Building a nanobody against a Sphingomonas STAS/SEC14 domain protein

The target is a STAS/SEC14 domain-containing protein from Sphingomonas, and the sequence shown may be only one domain of it. The binder is a nanobody, a single antibody domain that makes most of its contacts through three loops, CDR1 to CDR3.

The site poses a mixed chemical problem. Its helices offer greasy side chains, Val26, Pro27, Ile30, Ala33 and Val34, with the charged Lys37 and Asp65 and the small Ser68, Ala69 and Ser72 close by. Neighbouring loops add Asn76, Arg78 and Tyr79. A binder has to cover the oily part without leaving the charged and polar groups poorly matched. Which side chain suits which spot?

All structures here are computed models, and whether each replacement helps or hurts binding is likewise a computed prediction that no experiment has checked.

Target sequence: MNPTHTIRADPQQKLVDITLAGLFDVPRVIRLAVEVKAAIDSLALARHEHLTLIDVSDFSLQSQDVISALQSAFSNPRYASRRLAVITDKSLSPMQVQRVLKRDTVQWFDNRREAEVWLRADQPTHSP

Starting nanobody: EVQLVESGGGLVQAGGSLRLSCVASGITIENDLMAWYRQPPGNERDWVATISGGLKLYADSVKGRFTVSRDNAKNTLYLQMNSLEPEDTATYYCWDLFDDIWGQGTLVTVSS

Backbone model:
């Protein structure tokens, strides 16, 4: 039940890779939002060019305050990704997260490999 | 330049009230997630309250006593603090998520 989050920015893949686990409180949501913003900024890309992968397979059911804070902190269009892949286990209802993330550019997966394949299919494979 | 400037702190007796203000310049705060934090003497900064749009959230220690609000026309964030206790003594800071900036703080001292 101890909350954790990890965030990795990968400039070669233009990717922000996020894992969330456990039960959050509002201060942790705020810290997460600051760190995600910094990771996006570190890629030095034009708006909406980065990709995001979020693994919530170990995320507990969150309180309404935490869900509301997440919705608010991550609804800013300045930081929206080109594609968002969400990895969840089959016990979490996609409808809870769909309520937060209703976009054509969001896809749900039960494994990381398929999520990564889908994210990379959007990127140019052309070389000079 | 983006700045947040807090004011309204001071000395107040327990049970009293204060209203803190945070005036923003260089940004429009209307849609930003903003928060109040406080740093008691000799301690770390603690989260107090958050406002974003119509959402208002509070730390358990201040629920029912403190109210966060925003006046978009004045580009100003407020913290109304009622039923103050000596444990509320701290420097209070406002903070903005999207620019990740802090004000310089305003001291609140609650005497018993």
């Amino acid at each position: 039940m101890n909350p954790t989050h990890t965030i990795r920015a990968d400039p070669q893949q233009k990717l922000v890779d996020i894992t969330l686990a456990g039960l959050f409180d509002v201060p942790r949501v705020i810290r997460l939002a600051v760190e995600v913003k910094a990771a996006i900024d570190s890629l030095a890309l034009a708006r909406h060019e980065h990709l995001t992968l979020i693994d919530v397979s170990d995320f507990s059911l969150q309180s309404q305050d935490v869900i509301s804070a997440l919705q608010s902190a991550f609804s800013n269009p300045r930081y929206a990704s080109r594609r968002l892949a969400v990895i969840t286990d089959k016990s979490l209802s996609p409808m809870q997260v769909q309520r937060v993330l209703k976009r054509d550019t969001v896809q749900w997966f039960d494994n990381r490999r398929e999520a990564e394949v889908w994210l990379r299919a959007d990127q140019p494979t052309h070389s000079p | 330049e983006v700045q947040l400037v807090e004011s309204g702190g001071g000395l107040v007796q327990a049970g009293g009230s204060l209203r803190l203000s945070c005036v923003a310049s260089g940004i429009t705060i209307e849609n930003d997630l903003m928060a109040w934090y406080r740093q008691p003497p000799g301690n770390e900064r603690d989260w107090v309250a958050t406002i974003s749009g119509g959402l208002k959230l509070y730390a358990d220690s201040v629920k029912g006593r403190f109210t966060v609000s925003r006046d978009n026309a004045k580009n100003t964030l407020y913290l109304q603090m009622n039923s103050l206790e000596p444990e509320d003594t701290a420097t209070y800071y406002c903070w903005d998520l999207f620019d990740d900036i802090w004000g310089q703080g305003t001291l609140v001292t609650v005497s018993s």

Residues in both chains are numbered sequentially along the sequences shown. The starting nanobody is the first reference; each mutant is compared with the current reference, which changes only when a mutant is predicted to be better.

1. The first mutant carries Ser52→Pro and Leu57→Tyr in CDR2, and Asp100→Ser in CDR3. In the reference, Ser52 hydrogen-bonds to the target's Ser72, Leu57 lies against Val26, Asp65 and Ala69, and Asp100 only grazes Val34. Can the interface absorb all three? Prediction: the effect is strongly negative, and the reference stays. The model does not settle on a way for this mutant to bind, so there are no new contacts to read. Proline's rigid ring may disturb the CDR2 loop, but the three replacements cannot be separated.

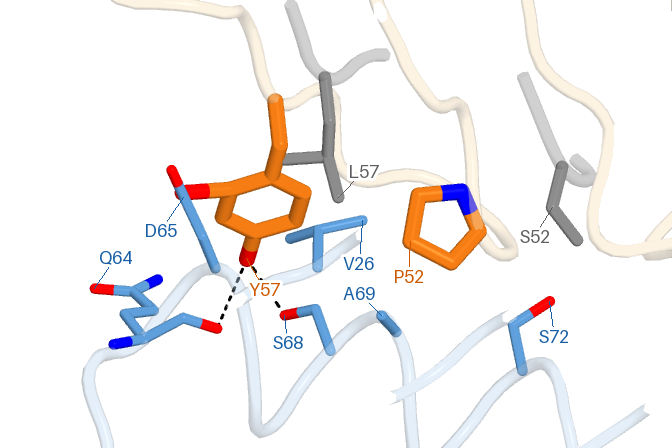
Close-up of Ser52→Pro and Leu57→Tyr near the target's Val26, Asp65, Ala69 and Ser72, with old side chains in gray, new ones in orange and target residues in blue. The close-ups each come from a single predicted structure, whose polar contacts are dashed; the text follows the consensus of the predictions, so the two can differ.

2. The next mutant combines Gly54→Asp in CDR2 with Asp100→Glu in CDR3. Gly54 has no steady contact with the target, and Asp100 just brushes Val34. Does one more acid, plus a longer one, matter here? Prediction: the mutant is more likely to bind, by the model, and becomes the new reference. Asp54 still touches nothing steadily, while Glu100 lies against Val34 and forms a salt bridge with the target's Lys37. Glutamate carries the same negative charge as aspartate on a longer side chain, which probably helps it reach the lysine. Because the two replacements arrive together, the gain cannot be assigned to Glu100 alone.

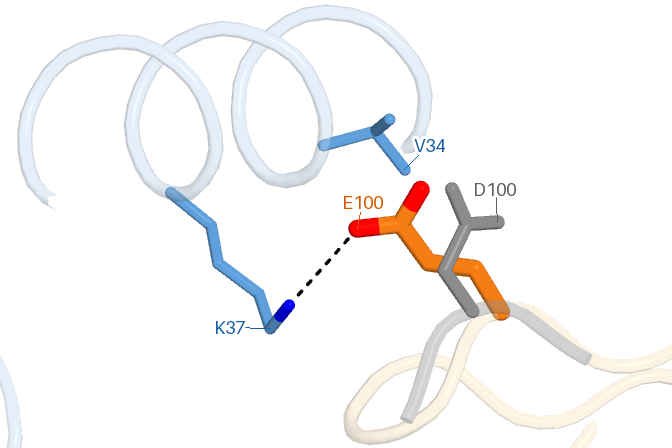
Close-up of Asp100→Glu with the target's Val34 and Lys37.

3. Now three replacements come at once: Leu33→Val in CDR1, Ser52→Ile in CDR2 and Leu97→Ile in CDR3. In the reference, Leu33 rests on the target's Ala73, Ser52 hydrogen-bonds to Ser72, and Leu97 covers Ala33 and Val34. Will one set of nonpolar side chains serve as well as another? Prediction: a large loss, so the reference is unchanged. No reliable arrangement emerges for the complex. Valine and isoleucine are both differently shaped from leucine and may fill their places less well, though the trio hides which replacement does the damage.

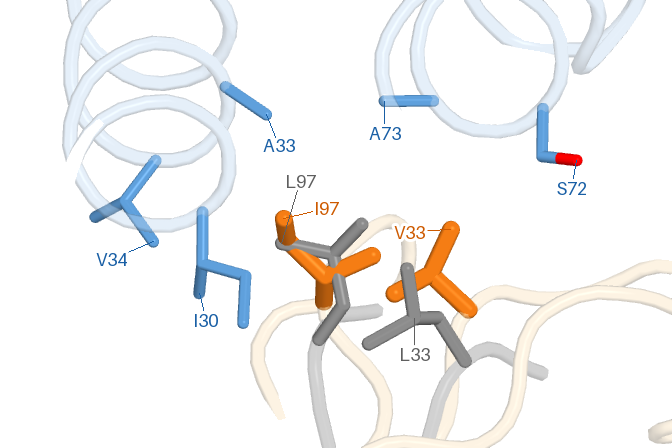
Close-up of Leu33→Val and Leu97→Ile beside the target's Ile30, Ala33, Val34 and Ala73.

4. This mutant stays within CDR2, with Leu55→Gly and Leu57→Ile. Leu55 sits against the target's Ser68, and Leu57 against Val26, Asp65 and Ala69. How much do these two leucines matter? Prediction: affinity is far lower, and the reference is kept. Again the model finds no dependable placement. Glycine has no side chain with which to cover Ser68, a plausible part of the loss, but Leu57→Ile is changed at the same time and could contribute.

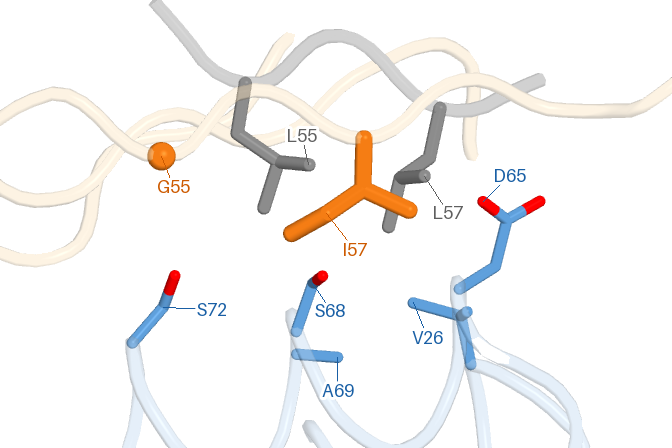
Close-up of Leu55→Gly and Leu57→Ile near the target's Val26, Asp65, Ser68 and Ala69.

5. Here a single replacement, Asp99→Glu, lengthens an acid in CDR3. Asp99 has no steady contact with the target. Does the extra reach find a partner? Prediction: the replacement is harmless, with binding about the same, and the reference does not change. Glu99 makes only a faint contact with the target's Arg78. Opposite charges should attract, but so slight a touch probably adds little.

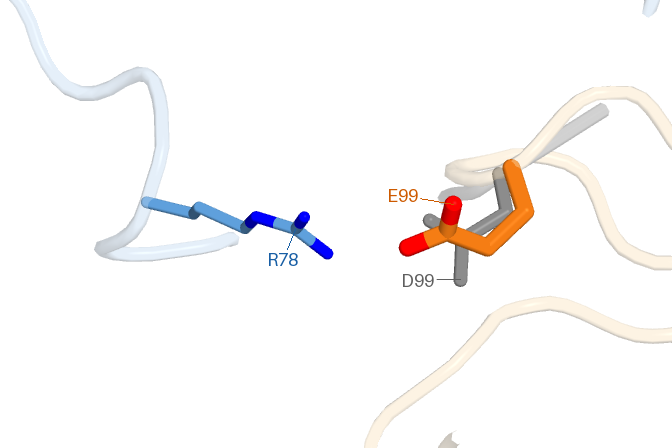
Close-up of Asp99→Glu and the target's Arg78.

6. Three leucines become isoleucines: Leu55→Ile and Leu57→Ile in CDR2, and Leu97→Ile in CDR3. They cover, in turn, the target's Ser68; Val26, Asp65 and Ala69; and Ala33 and Val34. Size and greasiness hardly change, so is the swap neutral? Prediction: it is very harmful, and the reference remains. Yet the modelled contacts look full. Ile55 adds Gln71 and Ser72, Ile57 adds Ser68, and Ile97 keeps both its partners. Elsewhere, the binder's Asp32 pairs with Arg78, and Ser52 now lies against Ser72. These contacts do not explain the loss. Isoleucine's different branching may fit less comfortably, but that is only a guess.

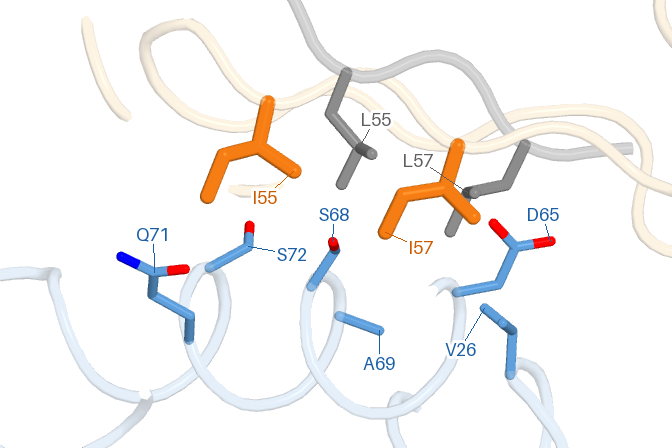
Close-up of Leu55→Ile and Leu57→Ile near the target's Val26, Asp65, Ser68, Ala69, Gln71 and Ser72.

7. The next mutant pairs Leu55→Ile and Leu57→Phe in CDR2 with Phe98→Leu in CDR3. The two leucines have the same partners as before, while Phe98 rests on the target's Asn76 and its backbone hydrogen-bonds to Lys37. Can a bigger ring at 57 make up for a smaller side chain at 98? Prediction: there is a plain loss, and the reference holds. Ile55 keeps Ser68, and Phe57 adds Ser68 to its old partners. Leu98, however, has only loose contact with Lys37, Asn76, Arg78 and Tyr79, and the backbone hydrogen bond is gone. That weakened CDR3 contact is a reasonable suspect, not a proven cause.

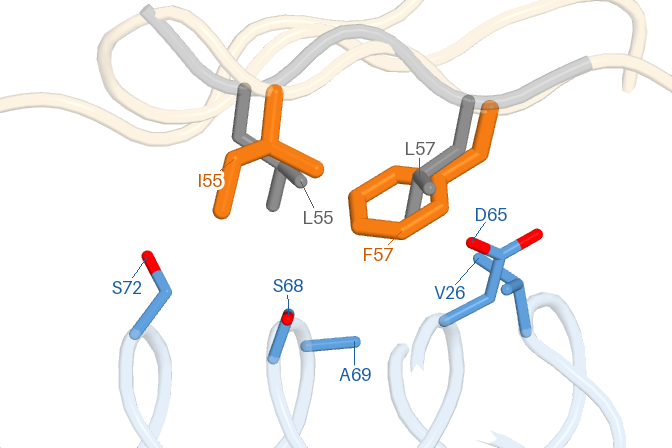
Close-up of Leu55→Ile and Leu57→Phe with the target's Val26, Asp65, Ser68 and Ala69.

8. One replacement, Trp95→Val, is made at the start of CDR3. Trp95 lies across the target's Ile30 and Val34. Is any greasy side chain enough here? Prediction: the mutant is far less likely to bind, by the model, and the reference stands. Its position on the target is no longer defined. With nothing else changed, the loss belongs to this position. Valine is nonpolar too, but much smaller than tryptophan, so it probably leaves greasy surface uncovered.

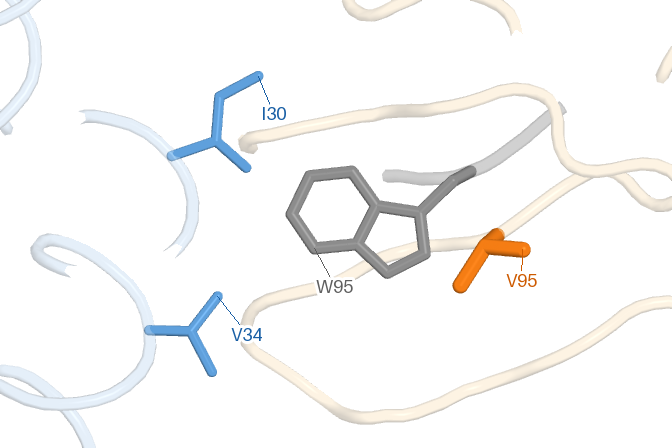
Close-up of Trp95→Val with the target's Ile30 and Val34.

9. Both replacements in this mutant introduce aspartate into CDR3: Phe98→Asp and Glu100→Asp. Phe98 touches the target's Asn76 and gives a backbone hydrogen bond to Lys37, while Glu100 lies against Val34 and holds Lys37 in a salt bridge. Does it matter which position supplies the charge? Prediction: the effect is strongly negative, and the reference is retained. Asp98 takes over the salt bridge with Lys37 and stays against Asn76, but Asp100 loses all steady contact. Aspartate is shorter than glutamate, which may be why position 100 falls out of reach. One salt bridge has in effect been exchanged for another.

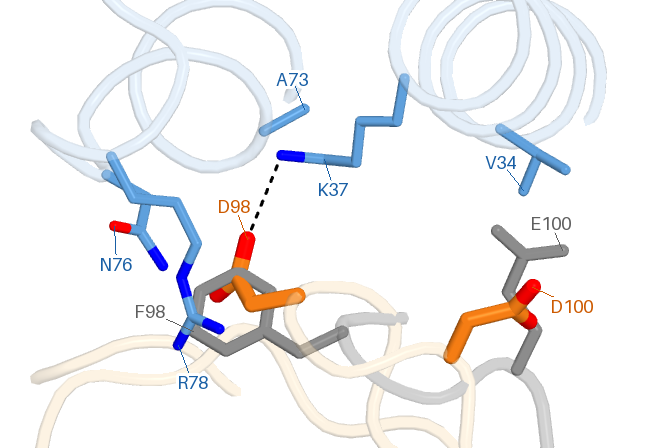
Close-up of Phe98→Asp and Glu100→Asp around the target's Val34, Lys37 and Asn76.

10. CDR3 now changes at three neighbouring positions: Leu97→Phe, Phe98→Glu and Asp99→Glu. Leu97 covers the target's Ala33 and Val34, Phe98 has its contacts with Asn76 and Lys37, and Asp99 touches nothing steadily. What happens when the aromatic ring moves to 97 and an acid takes 98? Prediction: affinity is higher, and this mutant becomes the new reference. Phe97 keeps Ala33 and Val34, adds Lys37, and gains a backbone hydrogen bond to that lysine. Glu98 retains its own backbone bond to Lys37, hydrogen-bonds to Asn76 and Tyr79, and forms a salt bridge with Arg78. Glu99 remains without steady contact. A negative charge beside Arg78 is a likely advantage, but the gain belongs to the set.

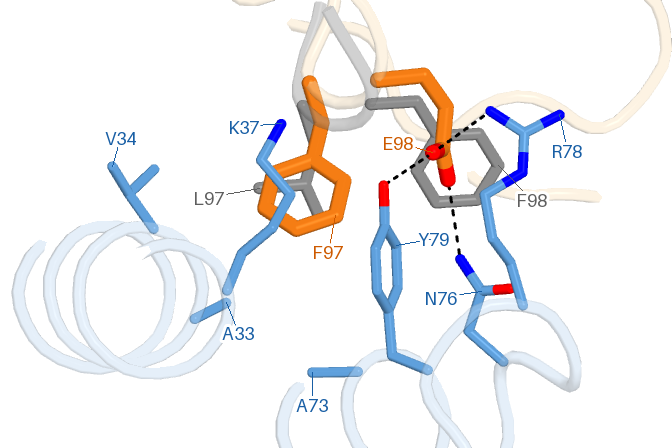
Close-up of Leu97→Phe and Phe98→Glu among the target's Ala33, Val34, Lys37, Asn76, Arg78 and Tyr79.

11. This mutant has Leu33→Trp in CDR1, Leu57→Gln in CDR2 and Phe97→Tyr in CDR3. Leu33 now only skims the target's Ser72, Leu57 still covers Val26, Asp65 and Ala69, and Phe97 has its new contacts with Ala33, Val34 and Lys37. Do a larger ring and two more polar side chains improve the match? Prediction: they are harmful together, and the reference is not replaced. Trp33 reaches Ile30, Ala33, Ser72 and Ala73, and Tyr97 adds a hydrogen bond to the backbone of Ala33. Gln57, by contrast, keeps only a hydrogen bond to the backbone of Asp65. Polar glutamine may be a poor substitute for leucine beside Val26 and Ala69, though the replacements are not tested apart.

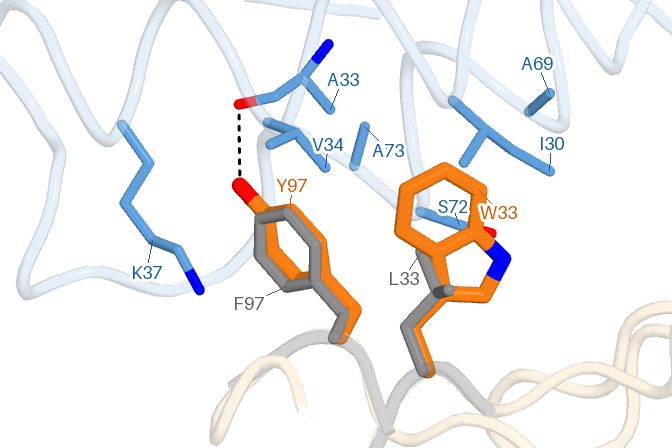
Close-up of Leu33→Trp and Phe97→Tyr near the target's Ile30, Ala33, Val34, Lys37 and Ala73.

12. The changes here are Thr50→Val and Leu57→Arg in CDR2, with Glu100→Ile in CDR3. Thr50 makes slight contact with the target's Ile30, Leu57 covers its usual three residues, and Glu100 bridges to Lys37. Can a positive charge at 57 and a greasy side chain at 100 work? Prediction: a large loss, leaving the reference in place. The mutant has no well-defined bound form. Isoleucine has no charge to pair with Lys37, which may be part of the cost, but all three replacements remain possible causes.

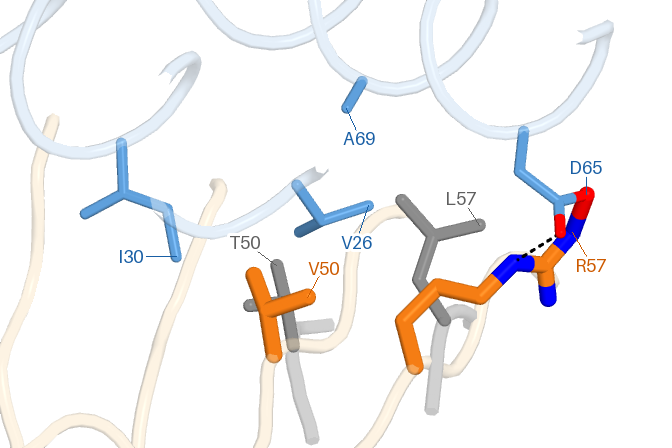
Close-up of Thr50→Val and Leu57→Arg near the target's Val26, Ile30, Asp65 and Ala69.

13. Ser52→His and Leu57→Gln in CDR2 join Phe97→Tyr in CDR3. Ser52 hydrogen-bonds to the target's Ser72, while Leu57 and Phe97 hold their familiar greasy contacts. Is extra polarity tolerated if the partners stay the same? Prediction: the mutant is much less likely to bind, by the model, and the reference persists. His52 keeps the bond to Ser72 and also lies against it. Gln57 holds Val26 and bonds to the backbone of Asp65, but loses Ala69. Tyr97 keeps all of Phe97's contacts. So small a change in contacts does not account for so large a loss.

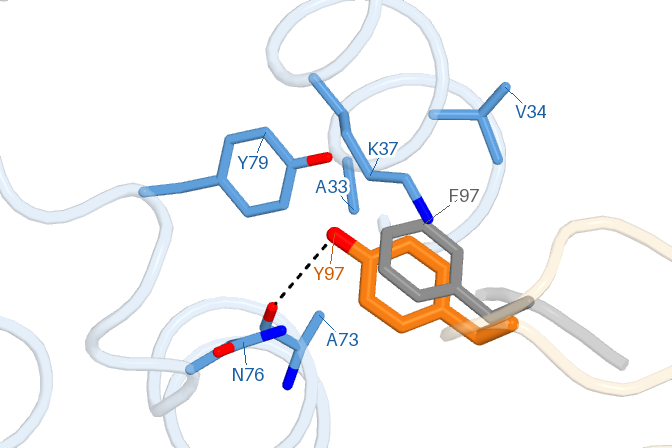
Close-up of Phe97→Tyr with the target's Ala33, Val34 and Lys37.

14. Three side chains shrink or shorten: Leu55→Val in CDR2, and Phe97→Leu and Glu98→Asp in CDR3. Leu55 covers the target's Ser68, Phe97 covers Ala33, Val34 and Lys37, and Glu98 engages Lys37, Asn76, Arg78 and Tyr79. Is the same general chemistry enough at a smaller size? Prediction: affinity is far lower, and the reference carries on. The computed complex gives no trustworthy contacts. Aspartate keeps the negative charge but is shorter, so it may reach its partners less well; how the loss divides among the three is unknown.

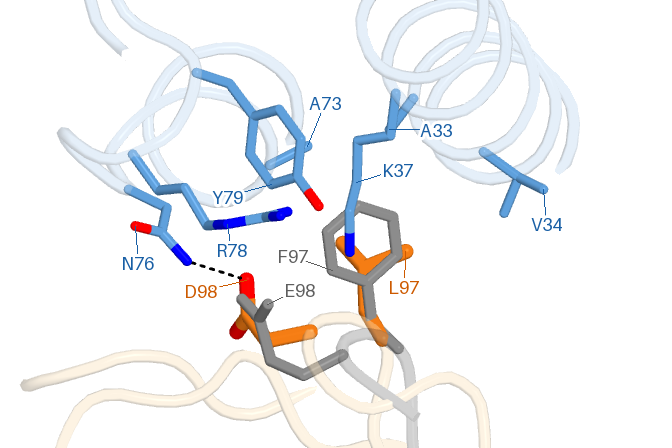
Close-up of Phe97→Leu and Glu98→Asp near the target's Ala33, Val34, Lys37, Asn76, Arg78 and Tyr79.

15. This mutant combines Thr50→Ile in CDR2 with Trp95→Ser and Phe97→Val in CDR3. Thr50 lightly meets the target's Ile30, Trp95 covers Ile30 and Val34, and Phe97 covers Ala33, Val34 and Lys37. Could a greasier residue at 50 compensate for losing two rings? Prediction: the effect is strongly negative, and the reference does not move. No consistent binding arrangement appears. Serine is small and polar where tryptophan is large and mostly nonpolar, a likely handicap against Ile30 and Val34, although Phe97→Val may add to it.

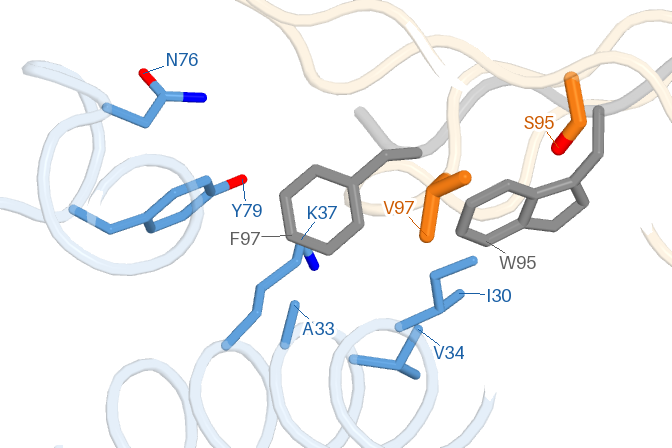
Close-up of Trp95→Ser and Phe97→Val near the target's Ile30, Ala33, Val34 and Lys37.

16. Lys56→Thr is a lone replacement in CDR2 that removes a positive charge. Lys56 has no steady contact with the target. Does the charge matter from there? Prediction: there is essentially no change, and the reference stays as it is. Thr56 has no steady contact either, which fits a position that plays little direct part in the interface.

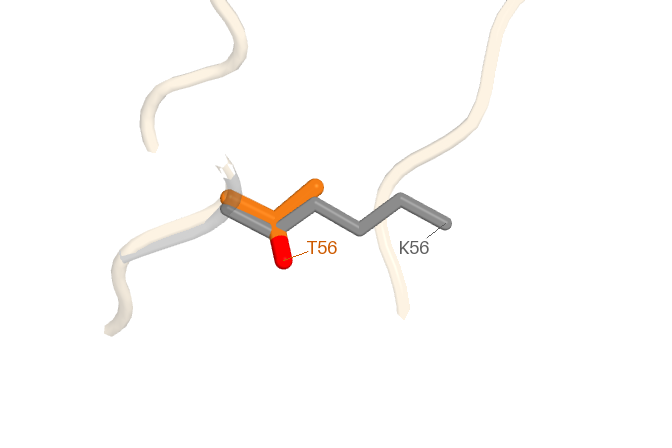
Close-up of Lys56→Thr, with no target residue close enough to be drawn.

17. Leu57→Ile in CDR2 is paired with Phe97→Tyr in CDR3. Leu57 lies against the target's Val26, Asp65 and Ala69; Phe97 lies against Ala33, Val34 and Lys37 and gives its backbone hydrogen bond to Lys37. Are two such conservative replacements safe together? Prediction: they are very harmful, and the reference survives. The model cannot place this mutant with any assurance. Tyrosine adds a polar hydroxyl and isoleucine changes the branching, but nothing here shows which matters more.

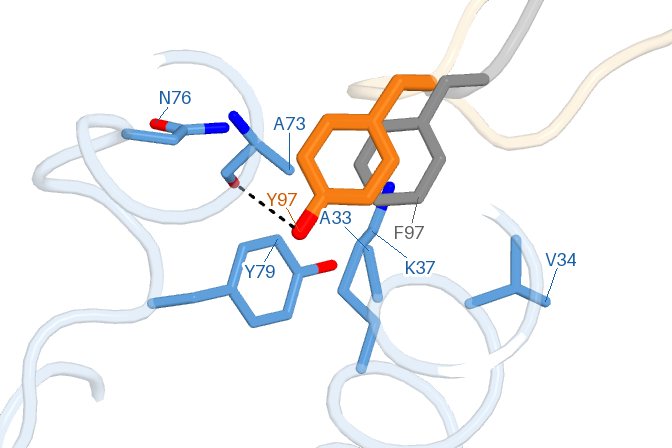
Close-up of Phe97→Tyr near the target's Ala33, Val34 and Lys37.

18. Phe97→Leu is now made alone. Phe97 has the same contacts with the target's Ala33, Val34 and Lys37. Is the aromatic ring itself worth keeping? Prediction: a plain loss follows, and the reference remains. Leu97 still covers Ala33 and Val34 but loses Lys37, along with its backbone hydrogen bond. The neighbouring Glu98 loses its backbone bond to Lys37 as well. Leucine is smaller and lacks the ring, which probably weakens the hold around that lysine.

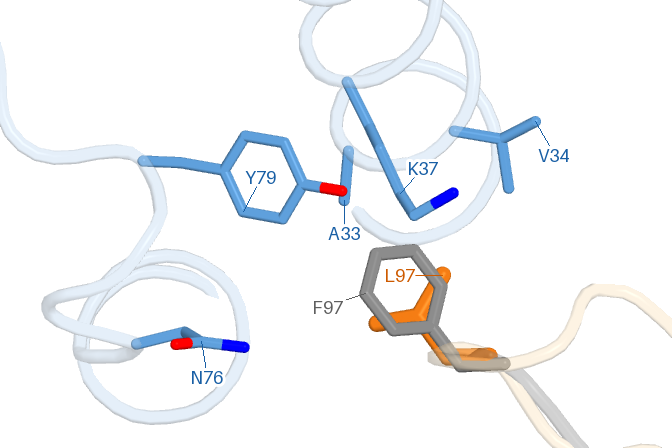
Close-up of Phe97→Leu with the target's Ala33, Val34 and Lys37.

19. Ser52→Ile is also made alone, in CDR2. Ser52 hydrogen-bonds to the target's Ser72. Is it wise to trade that bond for a greasy side chain? Prediction: the replacement is helpful, and this mutant becomes the new reference. Ile52 gives up the hydrogen bond but lies against Ser72, and the neighbouring Thr50 now rests on Ile30. The larger nonpolar side chain may bury more surface than serine could, enough to outweigh the lost bond.

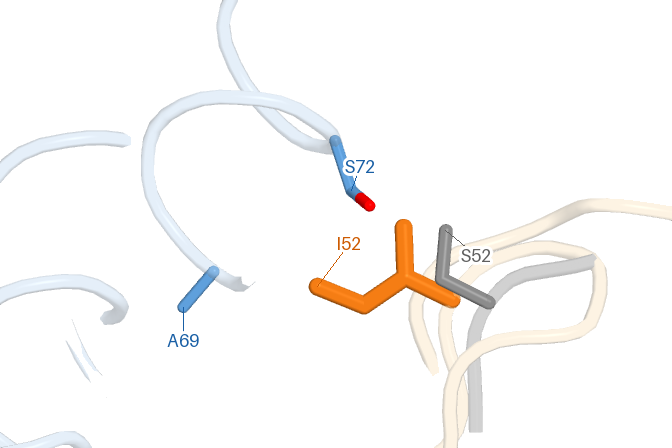
Close-up of Ser52→Ile with the target's Ala69 and Ser72.

The last reference is the best design overall, predicted to bind far better than the starting nanobody. It carries Ser52→Ile, Gly54→Asp, Leu97→Phe, Phe98→Glu, Asp99→Glu and Asp100→Glu.

Final nanobody: EVQLVESGGGLVQAGGSLRLSCVASGITIENDLMAWYRQPPGNERDWVATIIGDLKLYADSVKGRFTVSRDNAKNTLYLQMNSLEPEDTATYYCWDFEEEIWGQGTLVTVSS

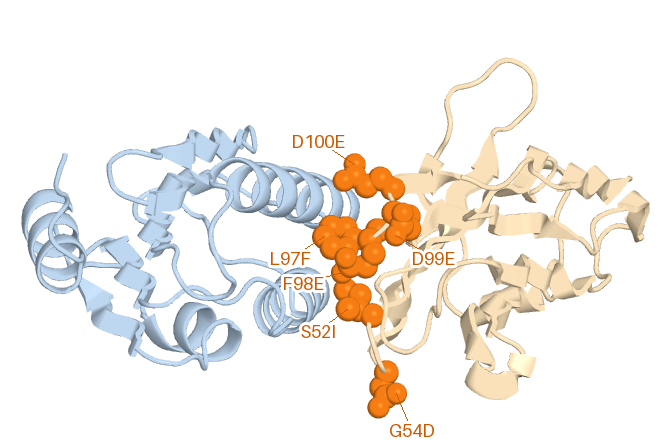
The whole final complex, with the target in pale blue, the binder in pale orange and the side chains that differ from the start as orange spheres.

What does this target want from a binder? The predictions favor a greasy centre flanked by negative charge. Position 95 calls for a large aromatic: Trp95 covers Ile30 and Val34, and valine alone in its place brings a large predicted loss. Position 97 favors phenylalanine, since leucine alone is predicted to be worse; tyrosine appears only in losing combinations, so its own effect is unsettled.

At position 52, isoleucine is predicted to beat serine when tested alone in the later reference, even though it also appears in an earlier failed trio. Leucine looks the safest choice at 55 and 57. Every alternative tried there loses, but always in company, so the case is suggestive. Trp47, against Val26 and Pro27, and Lys63, in a salt bridge with Asp65, also belong to the final interface, but neither is ever replaced.

Facing Lys37, Arg78 and Tyr79, the predictions favor glutamate at 98 and 100. Aspartate does poorly at both positions in the later mutants, though never alone. Positions 56 and 99 tolerate the single replacements tried, and Asp54 makes no steady contact, so its value is unknown.

The choices to avoid are small side chains at 95, loss of the ring at 97, and the assumption that similar contacts mean similar binding: several mutants keep most of their modelled contacts and are still predicted to be much worse.